Client: The target is the Geminivirus coat protein from Prochlorococcus.

Target sequence: MLFENPPKNIESLIAKSADLTNKPFVHSVVKINGEYEFEDEDIDLTVNILCRDKEGKRLEIYDLELELFKSNKELVLVISKLNFPDEPILWCGVKTLWMDSNNGKKCNSPKYSARLENLANRIKSFID

Starting binder: SLEGMTPEQKKVYTILSILLTDRELAYFREHFPEEYAAMAGMTAGRVIRKGLEVRREVKAILKQQ

A model of the two together, with the target as the first chain:
């Protein structure tokens, strides 16, 4: 599904993408580090994606951290649970995989995987 | 090369090789060897977060050279 209103900046793109994929939550984005303008060659961005219910109540246990960067000219997104560092980490580069947070090896996808994979793919498809 | 590394060292090297360019990783290992060595005790998630911080710092250093 395409955006009804094109996003003005990367934060808006991420928030709208999360609203469409990481249901049933409503999202806001807080920039932690870095900058990215669309069409930039250099990418180095860290954001928190904050989750709320439809009434606006914060649901901190569902908050996410997203890293967006280029490695060897490849665009990579990393998504993790902000408040649960032991949960698996999503790497979305040329290939998408789930990484065990302790040992760094490929692991089974968690039950919530589809929503986060869709989020990552939506962001990447707009930027790439 | 991974020869002679413990599993913990391989974790760090493998992750940092993805996050950093060859030049950035070589610089970090040469100039911050104690910080690099300490990363072997971190989880993969901590290595990723630390590695992105290192990437930002080393990139800034190399840009000024």
């Amino acid at each position: 599904m395409l955006f009804e209103n094109p996003p003005k900046n990367i934060e808006s793109l991420i928030a709208k993408s999360a609203d469409l994929t990481n249901k049933p939550f409503v999202h806001s984005v807080v920039k932690i580090n870095g900058e990215y303008e669309f069409e930039d060659e250099d990418i180095d961005l860290t954001v928190n994606i904050l989750c709320r219910d439809k009434e606006g109540k914060r649901l901190e246990i569902y908050d996410l951290e997203l890293e967006l960067f280029k490695s060897n000219k490849e665009l990579v997104l990393v998504i993790s649970k902000l408040n649960f560092p032991d949960e698996p980490i999503l790497w979305c580069g040329v290939k998408t995989l789930w990484m065990d947070s302790n040992n760094g090896k490929k692991c089974n996808s968690p039950k919530y995987s589809a929503r986060l994979e869709n989020l990552a793919n939506r962001i990447k498809s707009f930027i790439d | 090369s991974l020869e002679g590394m413990t599993p913990e060292q391989k974790k760090v090297y493998t992750i940092l090789s993805i996050l950093l360019t060859d030049r950035e990783l070589a610089y970090f290992r040469e100039h911050f060897p104690e910080e690099y060595a300490a990363m072997a005790g971190m989880t993969a998630g901590r290595v990723i977060r630390k590695g992105l911080e290192v990437r930002r710092e080393v990139k800034a250093i190399l840009k000024q050279q």

Consultant: All structures and binding effects here are computed, not measured.

Client: What do K11T, L19V and R55Y do to the starting binder?

Consultant: Predicted binding is far weaker. In binder helix 1, Lys11 originally touches target Asn103, and Leu19 rests against target Phe69 and Trp91. In helix 4, Arg55 forms a salt bridge with target Asp44 and a hydrogen bond to the target's Lys70 backbone. The variant cannot be placed reliably, and no single substitution can be blamed.

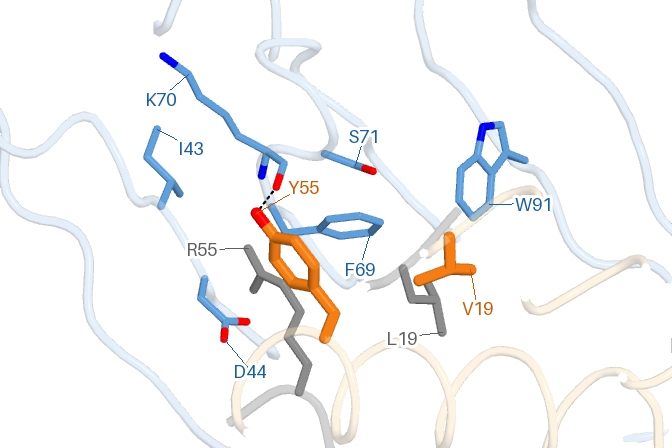
R55Y and L19V near target Asp44, Phe69 and Trp91, with old side chains gray, new ones orange and target residues blue. Here and below, any dashes link polar atoms that lie close in one sampled model; the description keeps to bonds found in a majority of the models.

Client: What about I48L, in helix 4?

Consultant: It is predicted to bind more weakly than the start, which remains the incumbent, or best design so far. The binder's Ile48 nestles against target Ile89 and Trp91. Leucine is similarly hydrophobic but branches differently, so shape may matter, although its own contacts are uncertain.

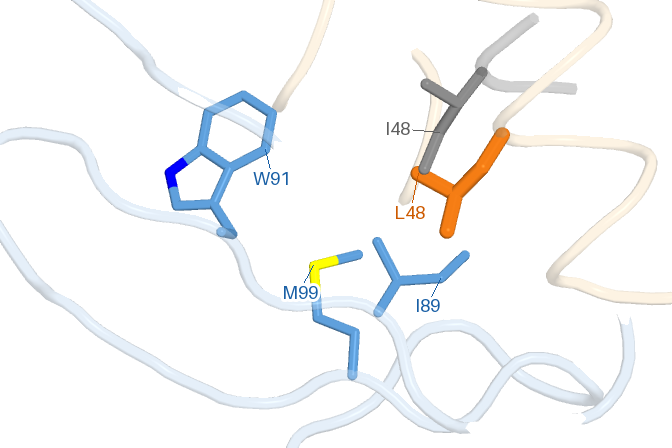
I48L beside target Ile89, Trp91 and Met99.

Client: How does the loop substitution T43Y fare?

Consultant: Computed binding goes down sharply. The binder's Thr43 lies against Asn102 in a target loop. A large aromatic ring may not fit where these loops meet, but there is no dependable model of the complex to confirm that.

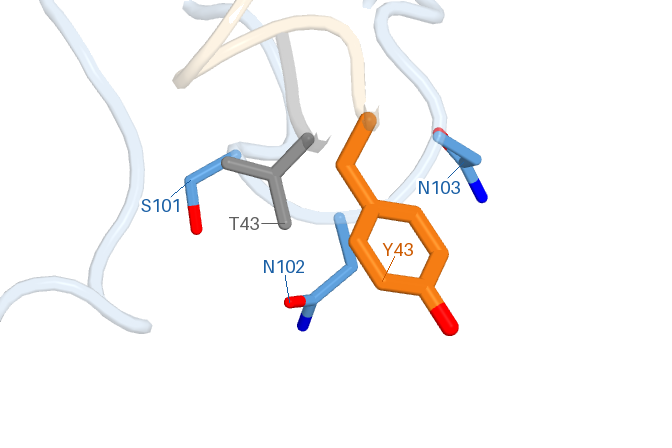
T43Y with target Ser101, Asn102 and Asn103.

Client: And T43Q, A44N and L52M together?

Consultant: Predicted binding is much weaker, with no clear bound arrangement. Next to Thr43, the binder's Ala44 normally hydrogen-bonds, backbone to backbone, with target Ser101 and Asn102. Farther along helix 4, Leu52 meets target Glu67 and Phe69. Larger side chains might disturb the close backbone pairing, though this round cannot separate their effects.

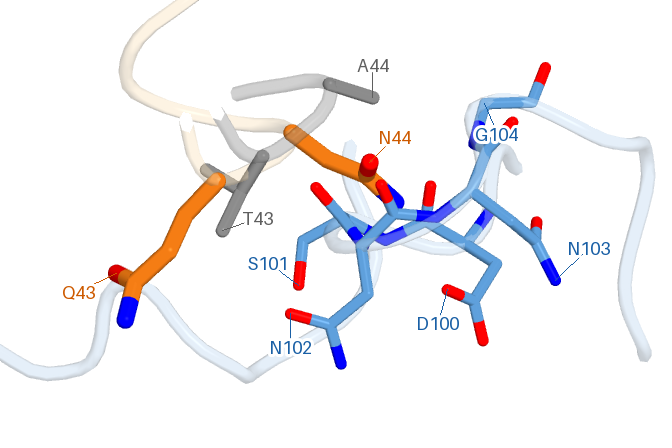
A44N and T43Q overlaid on the earlier pose, along target Asp100 to Gly104.

Client: What happens with I48L, R49M and R56Q, all in helix 4?

Consultant: The variant is predicted to bind far more weakly, and its position is unresolved. Besides reshaping residue 48, it removes positive charges: the binder's Arg49 pairs with target Glu65, and its Arg56 with target Asp44. Neutral replacements cannot form those salt bridges, which plausibly adds to the cost of I48L.

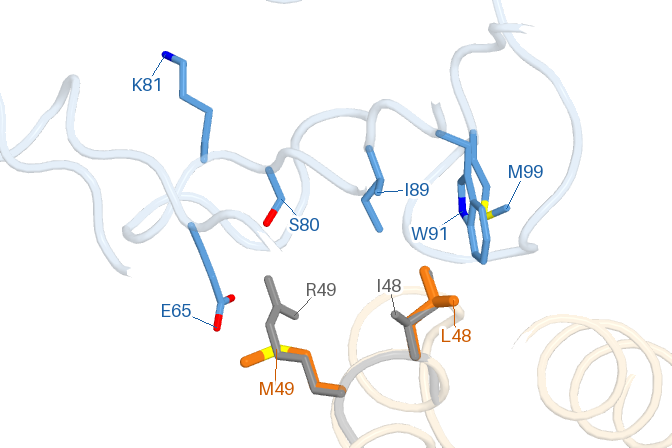
R49M and I48L superimposed on the earlier pose, near target Glu65, Ile89 and Trp91.

Client: What does R55V do alone?

Consultant: Computed binding falls steeply. Valine is short and nonpolar, so it cannot reproduce arginine's salt bridge to target Asp44 or its hydrogen bond to the target's Lys70 backbone. No trustworthy pose emerges, but arginine's reach and polar tip appear important.

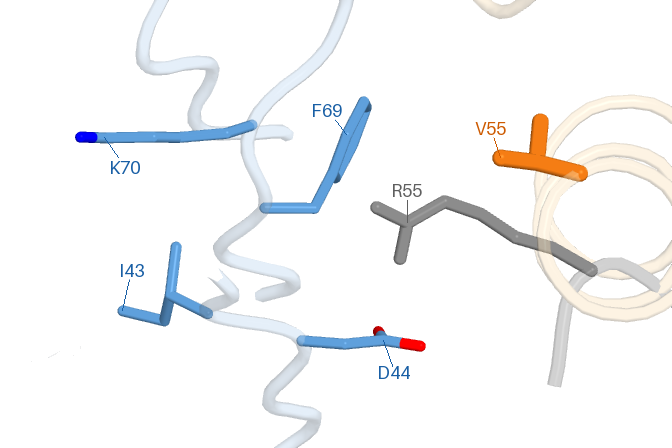
R55V near target Asp44, Phe69 and Lys70.

Client: How about A44V, R49H and R55P?

Consultant: Predicted binding is again far weaker, and the new contacts are unknown. Valine adds bulk where the binder's Ala44 meets target Ser101, while histidine and proline replace arginines that pair with target Glu65 and Asp44. Proline also tends to break helices. Any of these could contribute.

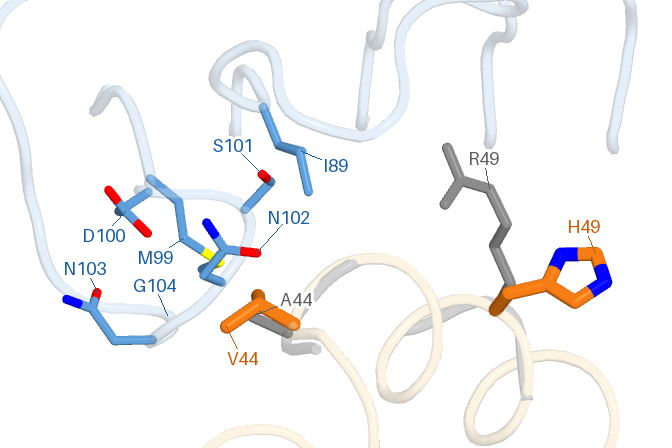
A44V and R49H laid onto the earlier pose, with target Ile89, Ser101 and Asn102.

Client: What comes of K11S, I18Y and R56N?

Consultant: Computed binding goes down a long way. In binder helix 1, Ile18 leans on target Trp91 and makes a backbone hydrogen bond to target Ser71. Tyrosine may crowd that spot, while the shorter residues at 11 and 56 may miss target Asn103 and Asp44. Without a credible pose, these remain possibilities.

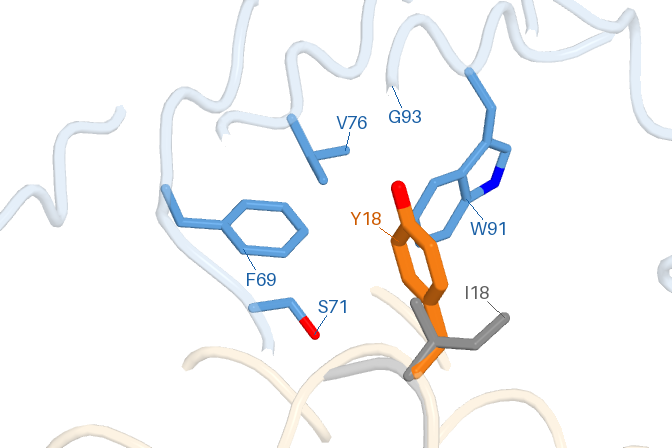
I18Y overlaid on the earlier pose, among target Phe69, Ser71 and Trp91.

Client: And K11R by itself?

Consultant: It is predicted to bind more weakly. Arginine touches target Asn103 as lysine does, but elsewhere the binder's Ile48 loses contact with target Trp91. That loss may contribute; the contact at position 11 offers no explanation.

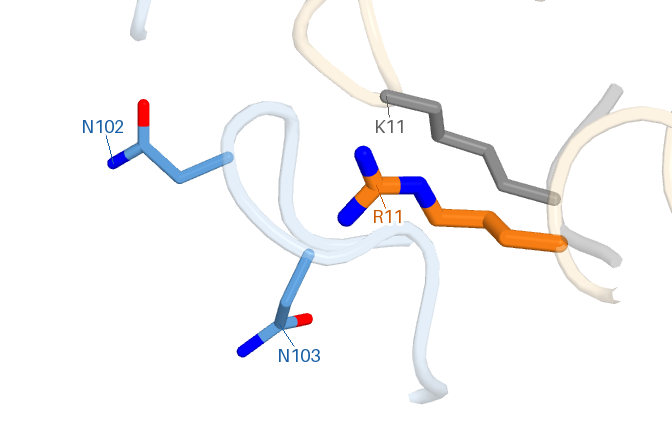
K11R beside target Asn102 and Asn103.

Client: What is the result of R56K?

Consultant: Predicted binding is much weaker. The binder's Arg56 lies against target Asn33, pairs with target Asp44 and hydrogen-bonds to target Thr46. Lysine keeps the charge yet gives no settled pose, suggesting that arginine's flat, branched hydrogen-bonding group matters too.

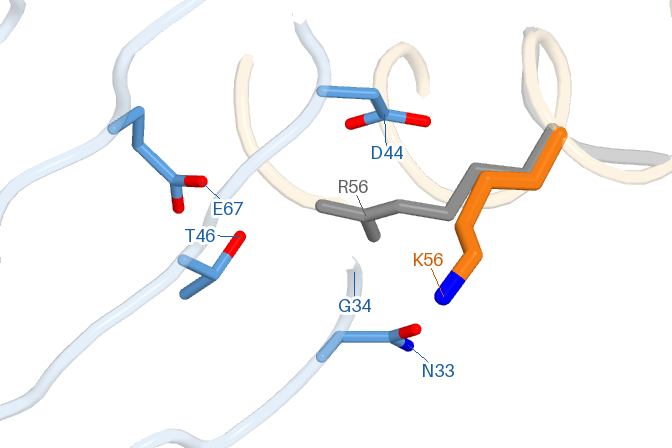
R56K superimposed on the earlier pose, near target Asn33, Asp44 and Thr46.

Client: How does L52H compare with the incumbent?

Consultant: Computed binding goes down. Leucine sits against target Glu67 and Phe69, whereas histidine's placement is uncertain. Its rigid, polar ring may fit that space poorly.

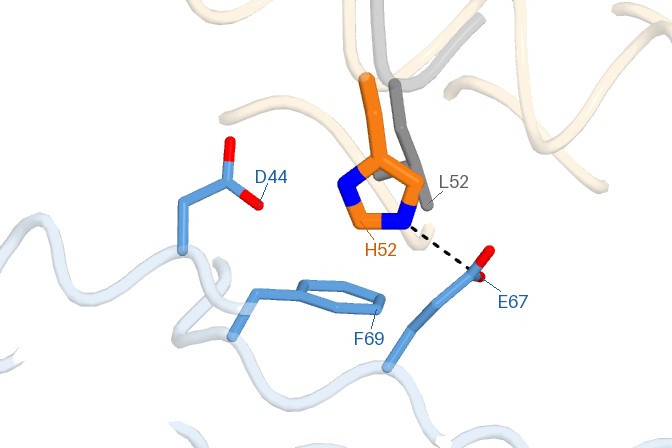
L52H with target Asp44, Glu67 and Phe69.

Client: What about R56L?

Consultant: This variant is predicted to bind more weakly, and its contacts cannot be assigned. Leucine has no way to make arginine's polar links to target Asp44 and Thr46, a likely cost. Why it fares less badly than lysine is unexplained.

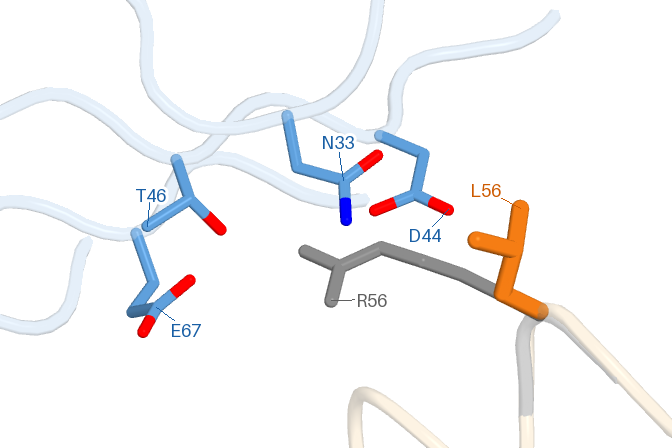
R56L laid onto the earlier pose, beside target Asn33, Asp44 and Thr46.

Client: What does K11M give?

Consultant: Predicted binding is stronger, so K11M is carried forward in a new incumbent. Methionine keeps the contact with target Asn103, even as the binder's Arg55 loses its salt bridge to target Asp44. Since methionine outperforms both lysine and arginine, a long, uncharged side chain seems to suit this loop.

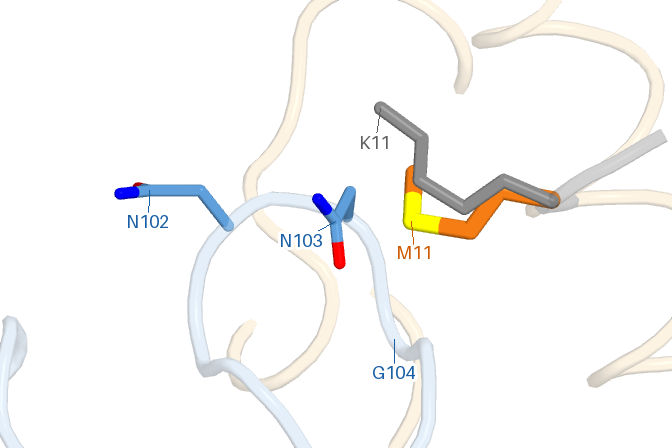
K11M next to target Asn102, Asn103 and Gly104.

Client: On that background, what do T21S, R29M and L52S do?

Consultant: Computed binding goes up, and all three join the incumbent. The binder's Ser52 trades leucine's contacts with target Glu67 and Phe69 for a hydrogen bond to Glu67. Its loop residue 21 now grazes target Asn72, while residue 29 in helix 2 has no lasting target contact before or after.

Elsewhere, binder Met11 gains contact with target Gly104, and binder Thr43 and Ala44 settle against target Asn102 and Ser101, as in the start. Binder Arg55 loses its bond to the target's Lys70 backbone. The serine hydrogen bond could explain the gain, but its contribution is not isolated.

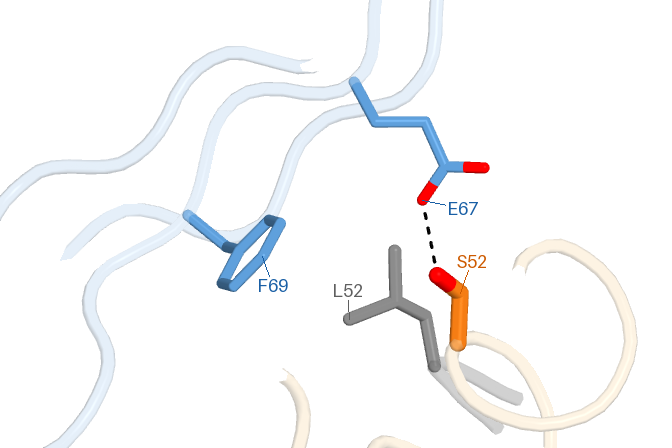
L52S beside target Glu67 and Phe69.

Client: How does the round with S21N, R56M and K59R turn out?

Consultant: Predicted binding is weaker. The binder's Asn21 makes fuller contact with target Asn72. Its Met56 still touches target Asn33 and Asp44, but lacks the salt bridge and the hydrogen bond to target Thr46. Position 59, in helix 4, exchanges a salt bridge with target Asp44 for a bond to the target's Lys70 backbone. These losses may outweigh new links from binder Arg55 to target Asp44 and binder Lys63 to target Asp42.

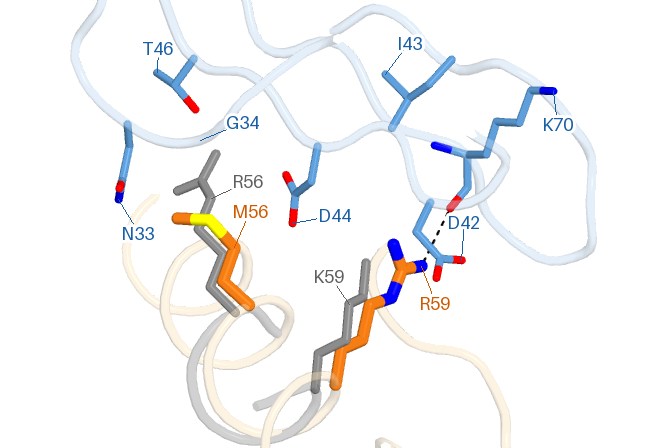
R56M and K59R among target Asn33, Asp44, Thr46 and Lys70.

Client: And S17L, R56Y and K59R?

Consultant: Computed binding drops greatly, and the binder shifts on the target. Its Tyr56 touches target Asn33 and Gly34, leaving Asp44 and Thr46. Its Arg59 bonds to the backbone of target Asp42, Ile43 and Lys70 instead of pairing with Asp44. In helix 1, Leu17 brushes target Ser71, as serine does, and also Asn72, while binder Ile48 loses target Met99. Replacing Arg56 is a plausible cause, given the single substitutions there.

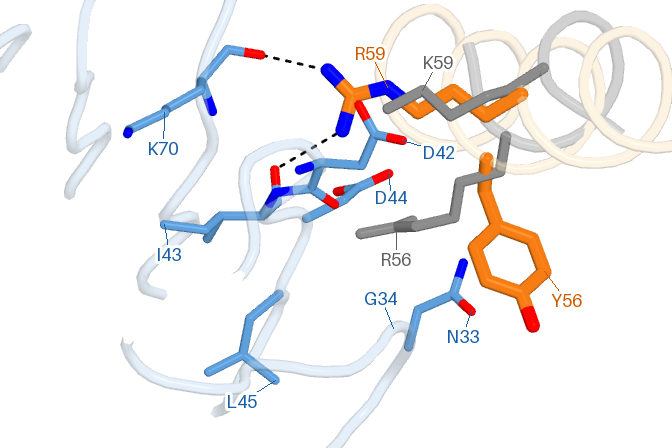
R56Y and K59R with target Asn33, Gly34, Asp42, Asp44 and Lys70.

Client: What happens with L19Y?

Consultant: It is predicted to bind more weakly. Tyrosine retains leucine's contacts with target Phe69 and Trp91 and adds a hydrogen bond to target Glu67. Binder Arg55 regains the target's Lys70 backbone, but binder Lys59 loses its salt bridge to target Asp44. Accommodating the ring may cost more than the added bonds return.

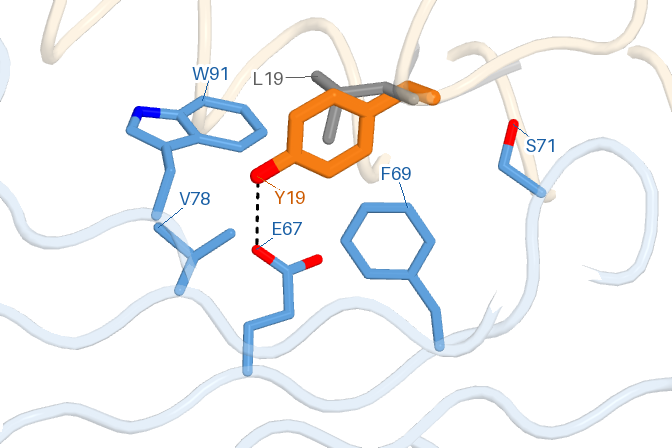
L19Y near target Glu67, Phe69 and Trp91.

Client: What about E24R, in helix 2?

Consultant: The design is predicted to bind more tightly, and E24R is kept. Glutamate has no persistent target contact, whereas arginine forms a salt bridge with target Asp42. Binder Lys59 now pairs with Asp42 too, and binder Arg55 rests against target Asp44 and pairs with target Glu67. Reversing the charge probably makes the binder a better match for this acidic patch.

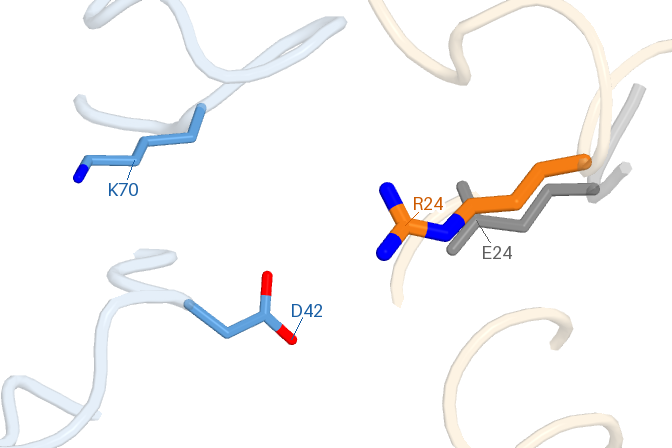
E24R with target Asp42 and Lys70.

Client: How does I18M fare?

Consultant: Predicted binding is far weaker. Methionine still touches target Trp91 and reaches target Met99, but the backbone hydrogen bond to target Ser71 disappears, as does binder Ile15's contact with Trp91. A new salt bridge from binder Lys63 to target Asp42 does not compensate. Isoleucine's compact, branched shape may hold this part of helix 1 in position.

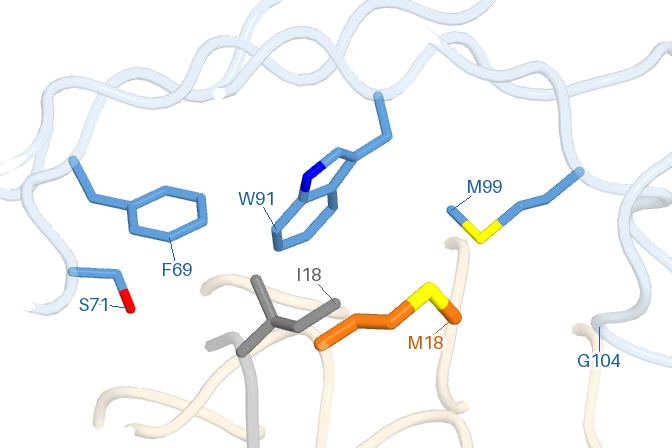
I18M among target Phe69, Ser71, Trp91 and Met99.

Client: Which design is best overall?

Consultant: The one carrying K11M, T21S, E24R, R29M and L52S. It is predicted to bind far more tightly than the start, with a confidently modelled interface.

Final binder: SLEGMTPEQKMVYTILSILLSDRRLAYFMEHFPEEYAAMAGMTAGRVIRKGSEVRREVKAILKQQ

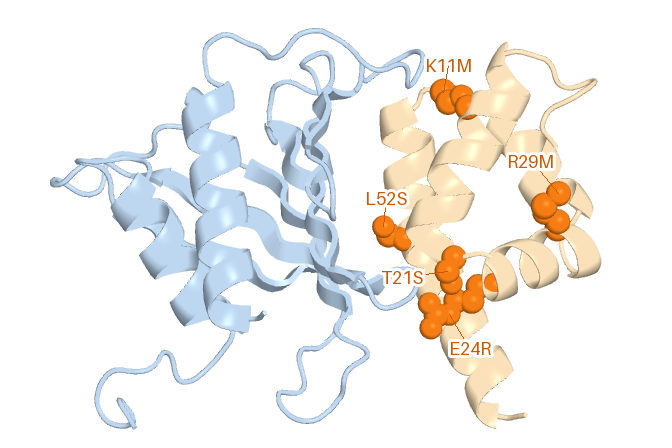
The whole final complex, with the target pale blue, the binder pale orange and side chains that differ from the start as orange spheres.

Client: What does this target want from a binder?

Consultant: The predictions favor hydrophobic side chains of the right shape over target Phe69, Ile89, Trp91 and Met99, supplied by binder Ile15, Ile18, Leu19 and Ile48. Along the target loop from Ser101 to Gly104, they favor uncharged methionine at binder position 11 and the small residues Thr43, Ala44 and Gly45, with the latter two pairing backbone to backbone.

They also favor positive charge facing target Asp42, Asp44 and Glu67, from binder Arg24, Arg55, Arg56 and Lys59. Position 56 appears to need arginine specifically. Serine at binder position 52 offers Glu67 a hydrogen bond, though its support comes only from a combined round.

The changes to avoid, on these predictions, are replacing binder Arg55 or Arg56, putting a bulky ring at 19 or 43, and making seemingly mild swaps such as I18M or I48L against the target's hydrophobic patch.